# Mutating a minibinder against a Prevotella DUF1573 protein

The starting design was a helical minibinder of 91 residues, set against the strands and adjoining loops of a DUF1573 domain-containing protein from an unclassified Prevotella.

Target sequence, possibly one domain of the protein: MKIHCGRIGIIVFFMCIVYSSCTKNKQKSLVLSKYECNFGKVRHGVLCADFVKLYNKGKKDIRVSRVGGDCGCTTVLIDRRIIVPGDSTVLHFSLDTKEKIGKIVNYIIIEANTDSVVHYVRLLATVE

Starting binder: GIILYIKIKSMSSKEITRLVKRLAKLLEKYAKKDEEIAIEIAYNLFRIILRYGTKKERKKFLKIFKKLLKTSKKKKYYKLFKSYYNFLKRI

Predicted complex (target, then binder):
Amino acid sequence: MKIHCGRIGIIVFFMCIVYSSCTKNKQKSLVLSKYECNFGKVRHGVLCADFVKLYNKGKKDIRVSRVGGDCGCTTVLIDRRIIVPGDSTVLHFSLDTKEKIGKIVNYIIIEANTDSVVHYVRLLATVE
Amino acid sequence: GIILYIKIKSMSSKEITRLVKRLAKLLEKYAKKDEEIAIEIAYNLFRIILRYGTKKERKKFLKIFKKLLKTSKKKKYYKLFKSYYNFLKRI
């Protein structure tokens, strides 16, 4: 009887510890509306353009320190570099297809004062 | 601040490999001497590896960054370089 009462108390205490551990808060502060943009089949020489929204889902201002592409064929422009909590901004980008025929895999690179500094959008196209 | 953007025009695979080696050497030098310059070199090295890097060159990049990250926890570039490392390791 004493052992069973002690074991019941230990089980309840252990469950409380497990719940505390399970409530570990993992927050992504910067969330993108999409992480991939596939332009599909395009004729070479076409300028492919799109946008992505950047959402501040965190509790502090987000400062975007750098936007760019992995090559000069990509133009990137962001409307605002400071995003207050609960707000969003728009990142505009274009892909110039004049230099390459075939499959393209490019990255838009976004750097911010978030825990994970680098964020990306993968750009896909098949240039004919 | 200082902004460095290296353009790749009409370079062969061999020339790109040489450029990657030179940037890696410069990064190791400036990681100790000038964090702002190191950040700009690392950005260009990361872009070039993403766009043009072979699997071998990606592995070399990961080794260099892993080494730098071991001794750089207090540097202002630490979170940035860790993010480059983690991204390239994932893809």

On binder helix 3, E40 and Y43 met target R66, F46 and L50 covered target I109, and R51 lay against target D70 and C71. On helix 5, K79, L80, S83 and Y84 engaged the area around target E111, D115, V117 and V118, while F87 rested on target Y107 and Y120. Helix 1 reached target G72 through Y5.

All structures here were computed, and every verdict reflects a predicted interface score, not a measured affinity. Each variant was made from the best design so far, called the incumbent, and mutations always refer to the binder.

## L80M/S83P

L80 packed against target E111 and V117, and S83 hydrogen-bonded to the backbone of target V117 and V118. The variant was inferior by the score and could not be placed reliably on the target. Proline lacks serine's hydroxyl and distorts helices, making it the likelier cause, although the mutations were not separated.

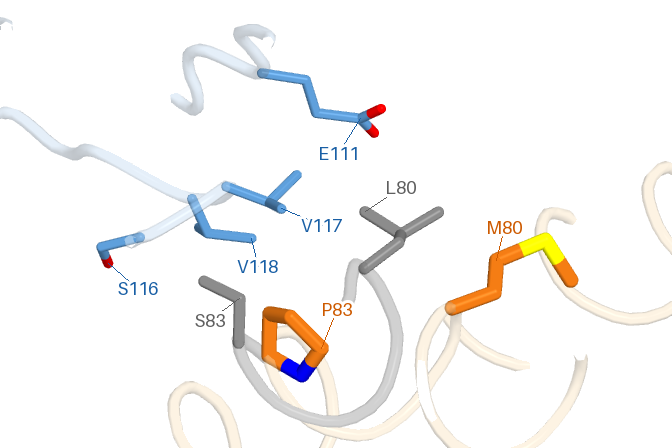
L80M/S83P near target E111, S116, V117 and V118, with old side chains gray, new ones orange and target residues blue. Throughout, dashed lines are the polar contacts of just the one model drawn; only those that persist from model to model count as bonds in the text.

## E40K

Binder E40 formed a salt bridge with target R66, and lysine reversed its charge. By the score, this variant was inferior, and its pose was uncertain. An attraction had probably become a repulsion between two positive side chains.

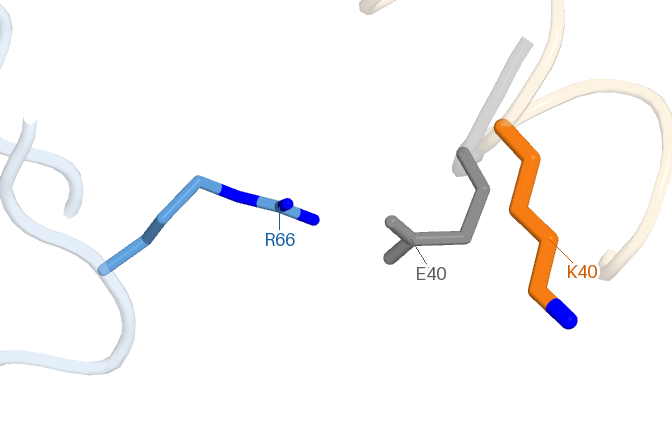
E40K beside target R66.

## S83R/F87K

Two long, positive side chains replaced S83, on the backbone of target V117 and V118, and F87, on target Y107 and Y120. The result was inferior by the score, so the starting design remained the incumbent. No dependable pose emerged. Crowding at position 83 or a charge buried against the tyrosines could have been responsible.

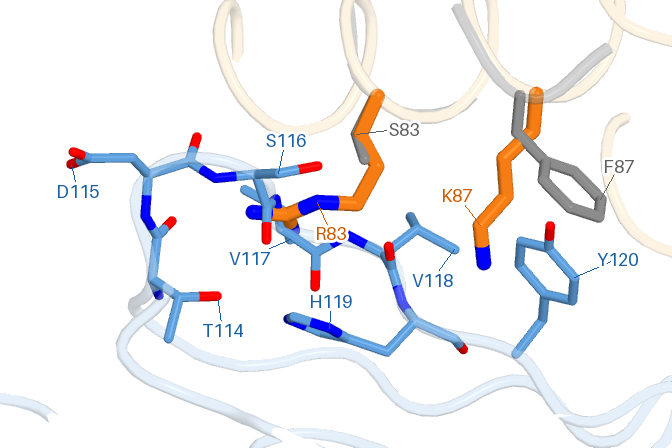
S83R/F87K laid onto the earlier design's pose, with target residues T114 through Y120.

## F87M

Methionine replaced the phenylalanine ring that lay on target Y107 and Y120. This variant was far superior by the score and became the incumbent. M87 kept both partners, and binder I91 now packed against them too. A flexible, nonpolar side chain may have let the end of the binder settle onto the tyrosines more readily than a rigid ring did.

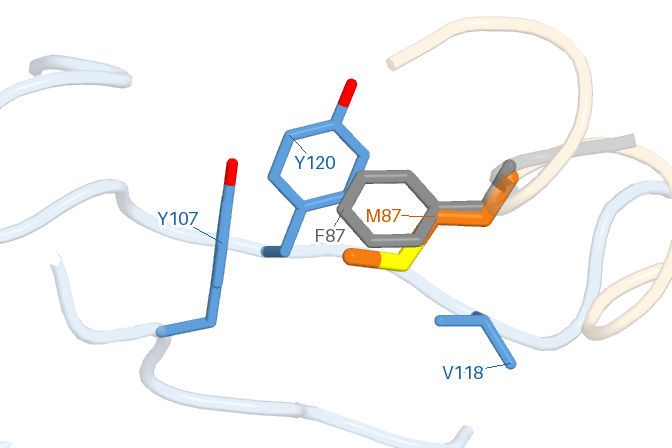
F87M with target Y107, V118 and Y120.

## Y43D/K79Y

Y43 leaned on target R66, and K79 on target D115. Changing both gave a variant far inferior by the score, with no trustworthy placement. Although aspartate might seem a good partner for arginine, it removed a broad packing surface, while tyrosine removed a positive charge beside target D115. Either loss could have mattered.

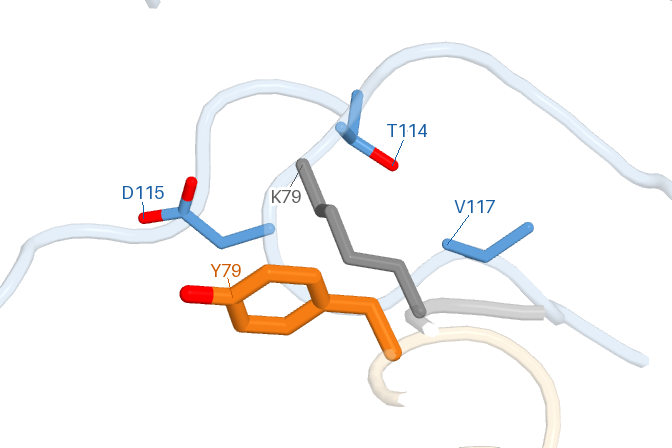
K79Y with target T114, D115 and V117.

## R51K

Binder R51 touched target C71 and sat near the similarly charged target K100. Lysine left the score about level and was not kept. K51 packed against target D70 and C71 and hydrogen-bonded to target N106, but the like charges remained close. An added hydrogen bond thus did not guarantee a better design.

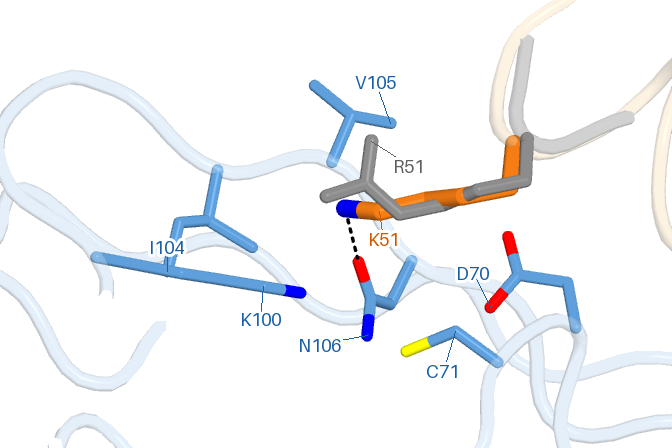
R51K with target D70, C71, K100 and N106.

## L50T/R90G

L50 was nestled against target D70, Y107 and I109, whereas R90 only grazed target Y120. The score marked this variant as far inferior, and its position on the target was unresolved. A smaller, more polar threonine probably covered the hydrophobic patch poorly, but glycine could also have destabilized helix 5.

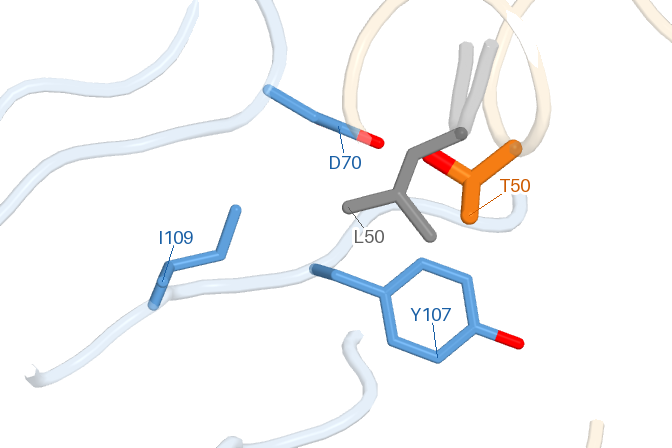
L50T with target D70, Y107 and I109.

## Y5I/L80N

In the incumbent, Y5 just brushed target G72, and L80 contacted target E111 and V117. The variant scored about the same and was set aside. I5 had no lasting contact, and N80 retained only target V117. Binder Y43 picked up target E111, perhaps offsetting that loss, while S83 lost its hydrogen bond to target S116 and I91 left target Y120.

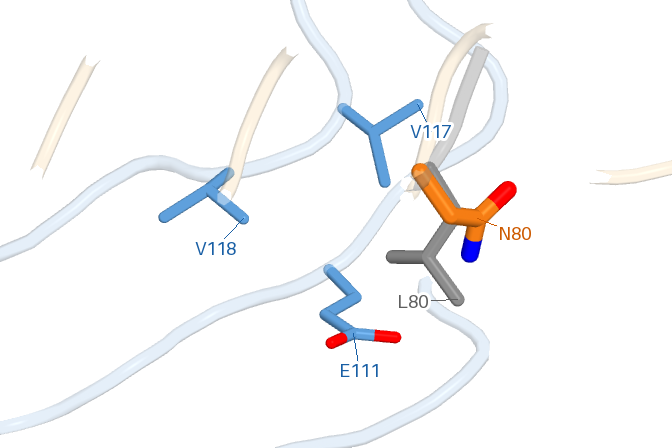
L80N with target E111, V117 and V118.

## R51F/L80A

These mutations removed the charge of R51, near target C71 and K100, and shortened L80, on target E111 and V117. Neither superior nor inferior by the score, the variant left the incumbent in place. F51 lay on target G69 and D70, and A80 still reached target V117. Among other shifts, binder Y52 hydrogen-bonded to target D70 as L50 lost touch with it. Positions 51 and 80 both appeared tolerant.

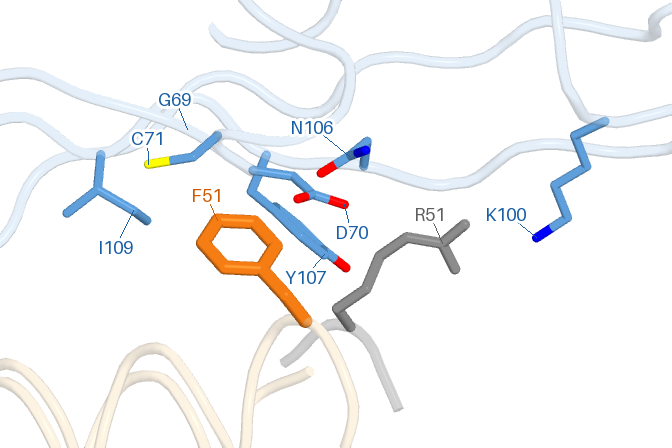
R51F with target G69, D70, C71 and K100.

## I39L

I39, in marginal contact with target R66, was exchanged for its isomer. The score was essentially unchanged, and isoleucine stayed. L39 made no persistent target contact, as might be expected at the rim of an interface.

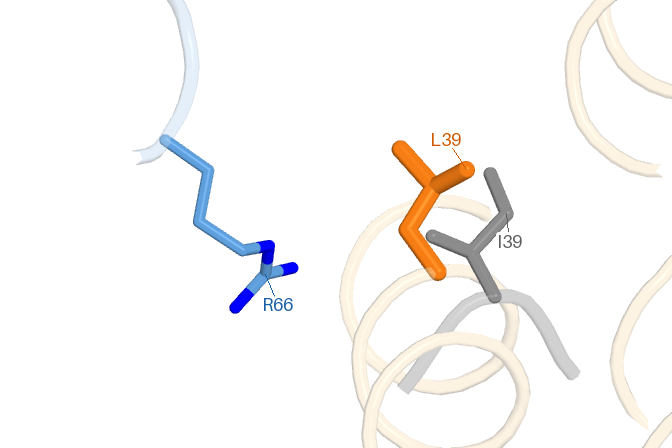
I39L near target R66.

## E40D/K79F

E40, paired with target R66, was shortened by one carbon, and K79, against target D115, became aromatic. This combination proved inferior by the score. D40 no longer held the arginine, F79 only skimmed target D115 and V117, and binder S83 lost its hydrogen bond to target S116. The salt bridge apparently needed length as well as charge, though K79F may have shared the blame.

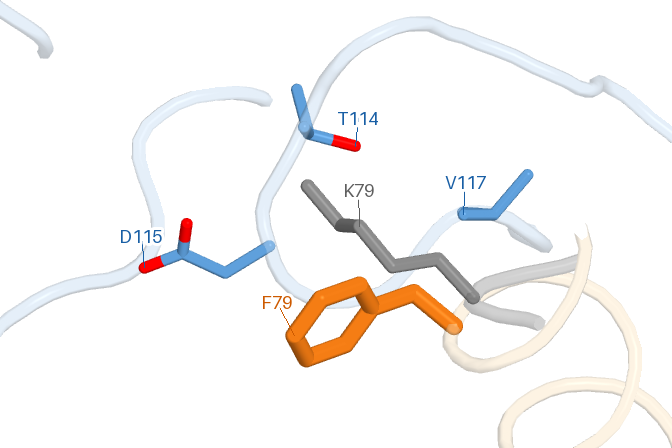
K79F with target T114, D115 and V117.

## R47I/S83Q

R47 lightly touched target G69, D70 and I109, while S83 hydrogen-bonded to target S116 and the backbone of V117 and V118. The variant was far inferior by the score. Yet I47 packed against target D70, and Q83 bonded to the backbone of target D115, V117 and V118, though no longer to S116. These contacts did not explain so large a drop.

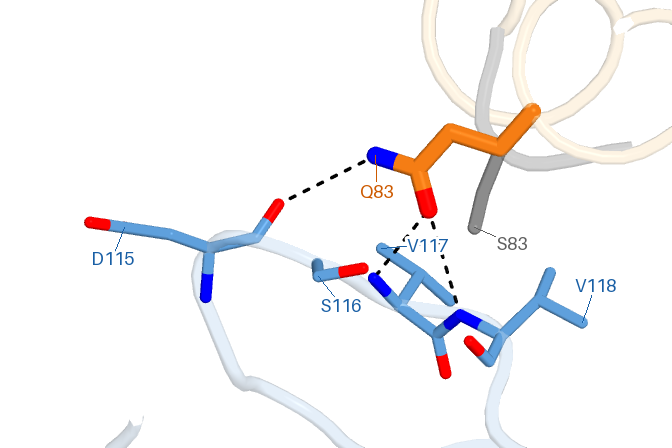
S83Q with target D115, S116, V117 and V118.

## K9D/Y43W

K9 scarcely reached target E99, and Y43 rested on target R66. Superior by the score, this variant became the incumbent, carrying both mutations alongside F87M. D9 had no stable target contact, but W43 spread across target R66, G68 and I109. Glycine leaves room on a strand's surface, and the larger ring plausibly filled it, although Y43W was not tested alone.

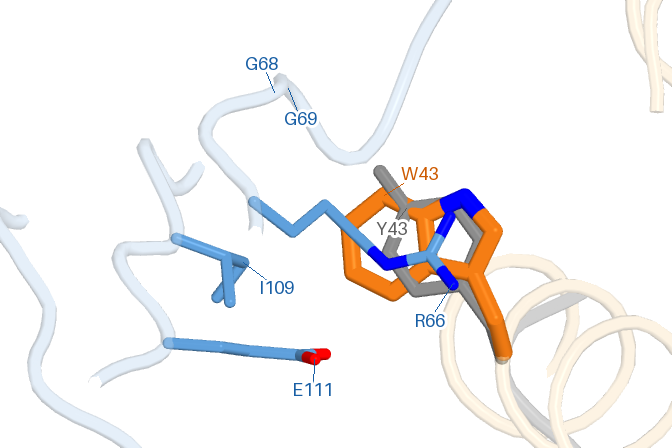
Y43W with target R66, G68, G69, I109 and E111.

## Y5M/I6K

Neither Y5 nor I6, both on helix 1, held a consistent target contact in the incumbent. Their joint replacement was superior by the score and was carried forward. M5 packed against target C71 and K6 against target G72. In addition, binder D9 hydrogen-bonded to the backbone of that glycine, and W43 reached target E111. The pair seemed to bring helix 1 into the interface along the target's loop.

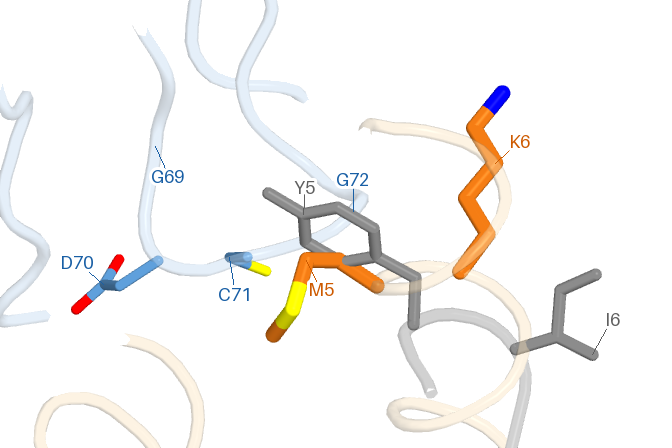
Y5M/I6K with target G69, D70, C71 and G72.

## G1D/I39E

Acidic residues replaced G1, which had no regular partner on the target, and I39, at the fringe of target R66. The variant roughly tied with the incumbent and was not adopted. D1 found no partner, and E39 stayed in only glancing contact with the arginine. Binder M5 gained target D70 without evident benefit.

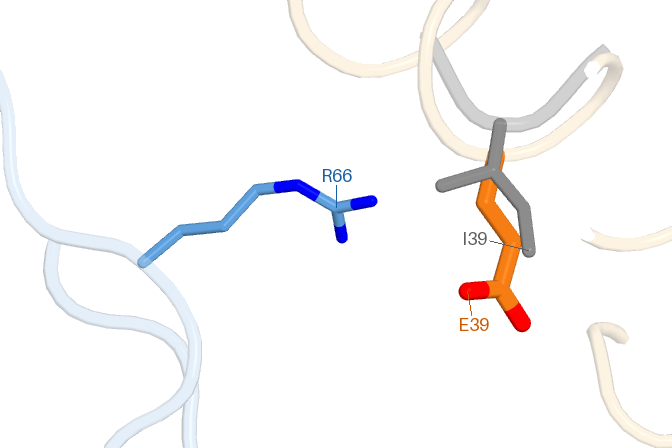
I39E, from G1D/I39E, near target R66.

## S10K/I39E

The same glutamate near target R66 was combined with a mutation of S10, which made no sustained target contact. The score showed no clear difference, and the incumbent stood. K10 stayed free, but this time E39 formed a salt bridge with target R66. Binder M5 gained target D70, and L80 lost target V117. With binder E40 already paired to the arginine, a second acid may have had little to add.

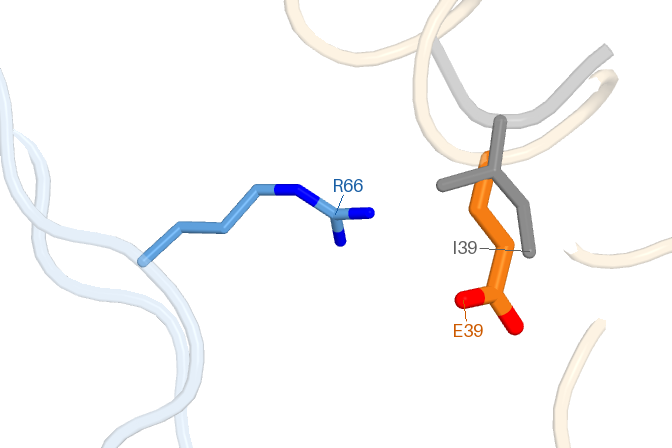
I39E, from S10K/I39E, near target R66.

## M5V/E40N

M5 lay on target C71, and E40 supplied the salt bridge to target R66. The variant came out inferior by the score. V5 still touched the cysteine, but binder K6 and D9 lost their hold on target G72, and neutral N40 hardly met the arginine. Losing the salt bridge was a likely cause, consistent with the other mutations of E40, though the looser helix 1 may have contributed.

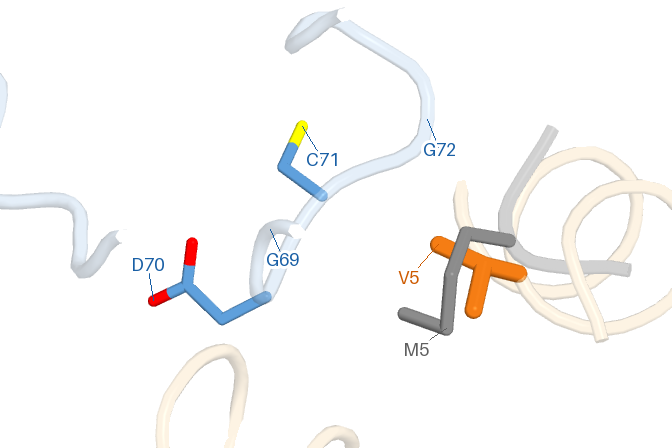
M5V with target G69, D70, C71 and G72.

## D9N/Y84E

D9 hydrogen-bonded to the backbone of target G72. Y84 hydrogen-bonded to target E111 and packed against both it and target V118. By the score, the variant was far inferior. N9 only brushed the target's loop, E84 kept target V118 but put a negative charge beside target E111, and binder I91 lost target Y120. Trading a hydrogen bond for repulsion at position 84 was the most plausible cause, though it was not isolated.

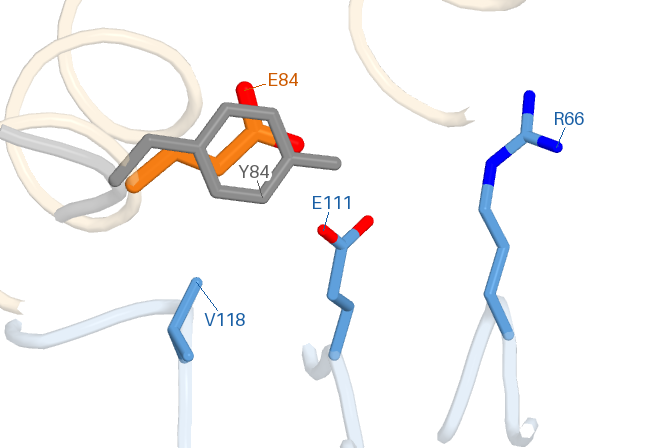
Y84E with target R66, E111 and V118.

## I2N/F65L

I2 made faint contact with target G72, T74 and T75, while F65, on helix 4, had no steady partner on the target. The variant was superior by the score and replaced the incumbent. N2 hydrogen-bonded to the backbone of target C71, and binder M5 added target D70. The amide may have helped secure the binder's N-terminus to the loop. L65 stayed off the interface, but an effect on the binder's own packing could not be excluded.

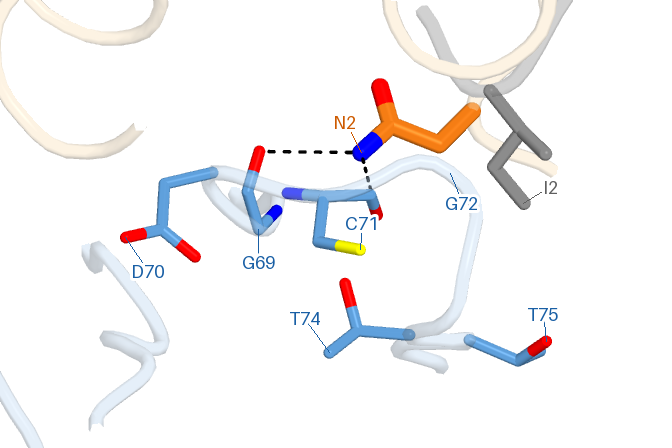
I2N with target D70, C71, G72, T74 and T75.

## The design with I2N/Y5M/I6K/K9D/Y43W/F65L/F87M

That incumbent was the best design overall. It was far superior to the start by the score, and its interface was predicted with confidence.

Final binder: GNILMKKIDSMSSKEITRLVKRLAKLLEKYAKKDEEIAIEIAWNLFRIILRYGTKKERKKFLKILKKLLKTSKKKKYYKLFKSYYNMLKRI

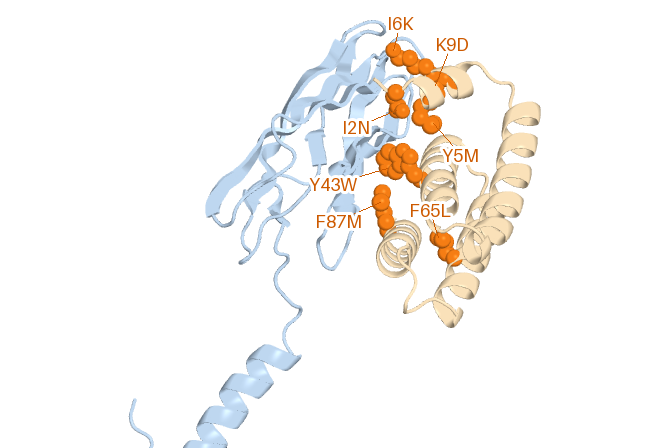
The final complex, with the target pale blue, the binder pale orange and side chains that differ from the start as orange spheres.

## What this target wanted from a binder

The predictions favored nonpolar cover over target Y107, I109 and Y120, supplied by binder F46, L50, M87 and I91. Flexible methionine at 87 was the only gain traced to a single mutation. Next to this patch, the best designs laid a broad aromatic ring, W43, over target R66 and G68.

The favored polar anchors were a glutamate at binder position 40 for target R66, a tyrosine at 84 for target E111, a small serine at 83 for the backbone of target V117 and V118, and a lysine at 79 for target D115. Of these, only E40 was tested alone. Along the target loop from D70 to G72, the predictions favored packing from binder M5 and K6, with N2 and D9 hydrogen-bonding to the loop's backbone. Binder positions 39, 51 and 80 accepted several side chains with little effect.

The predictions argued against reversing the charge at binder position 40. On the less certain evidence of paired mutations, they also disfavored a shorter or neutral residue there, acids at 43 or 84, proline or long side chains at 83, aromatics at 79, a small polar residue at 50 and lysine at 87.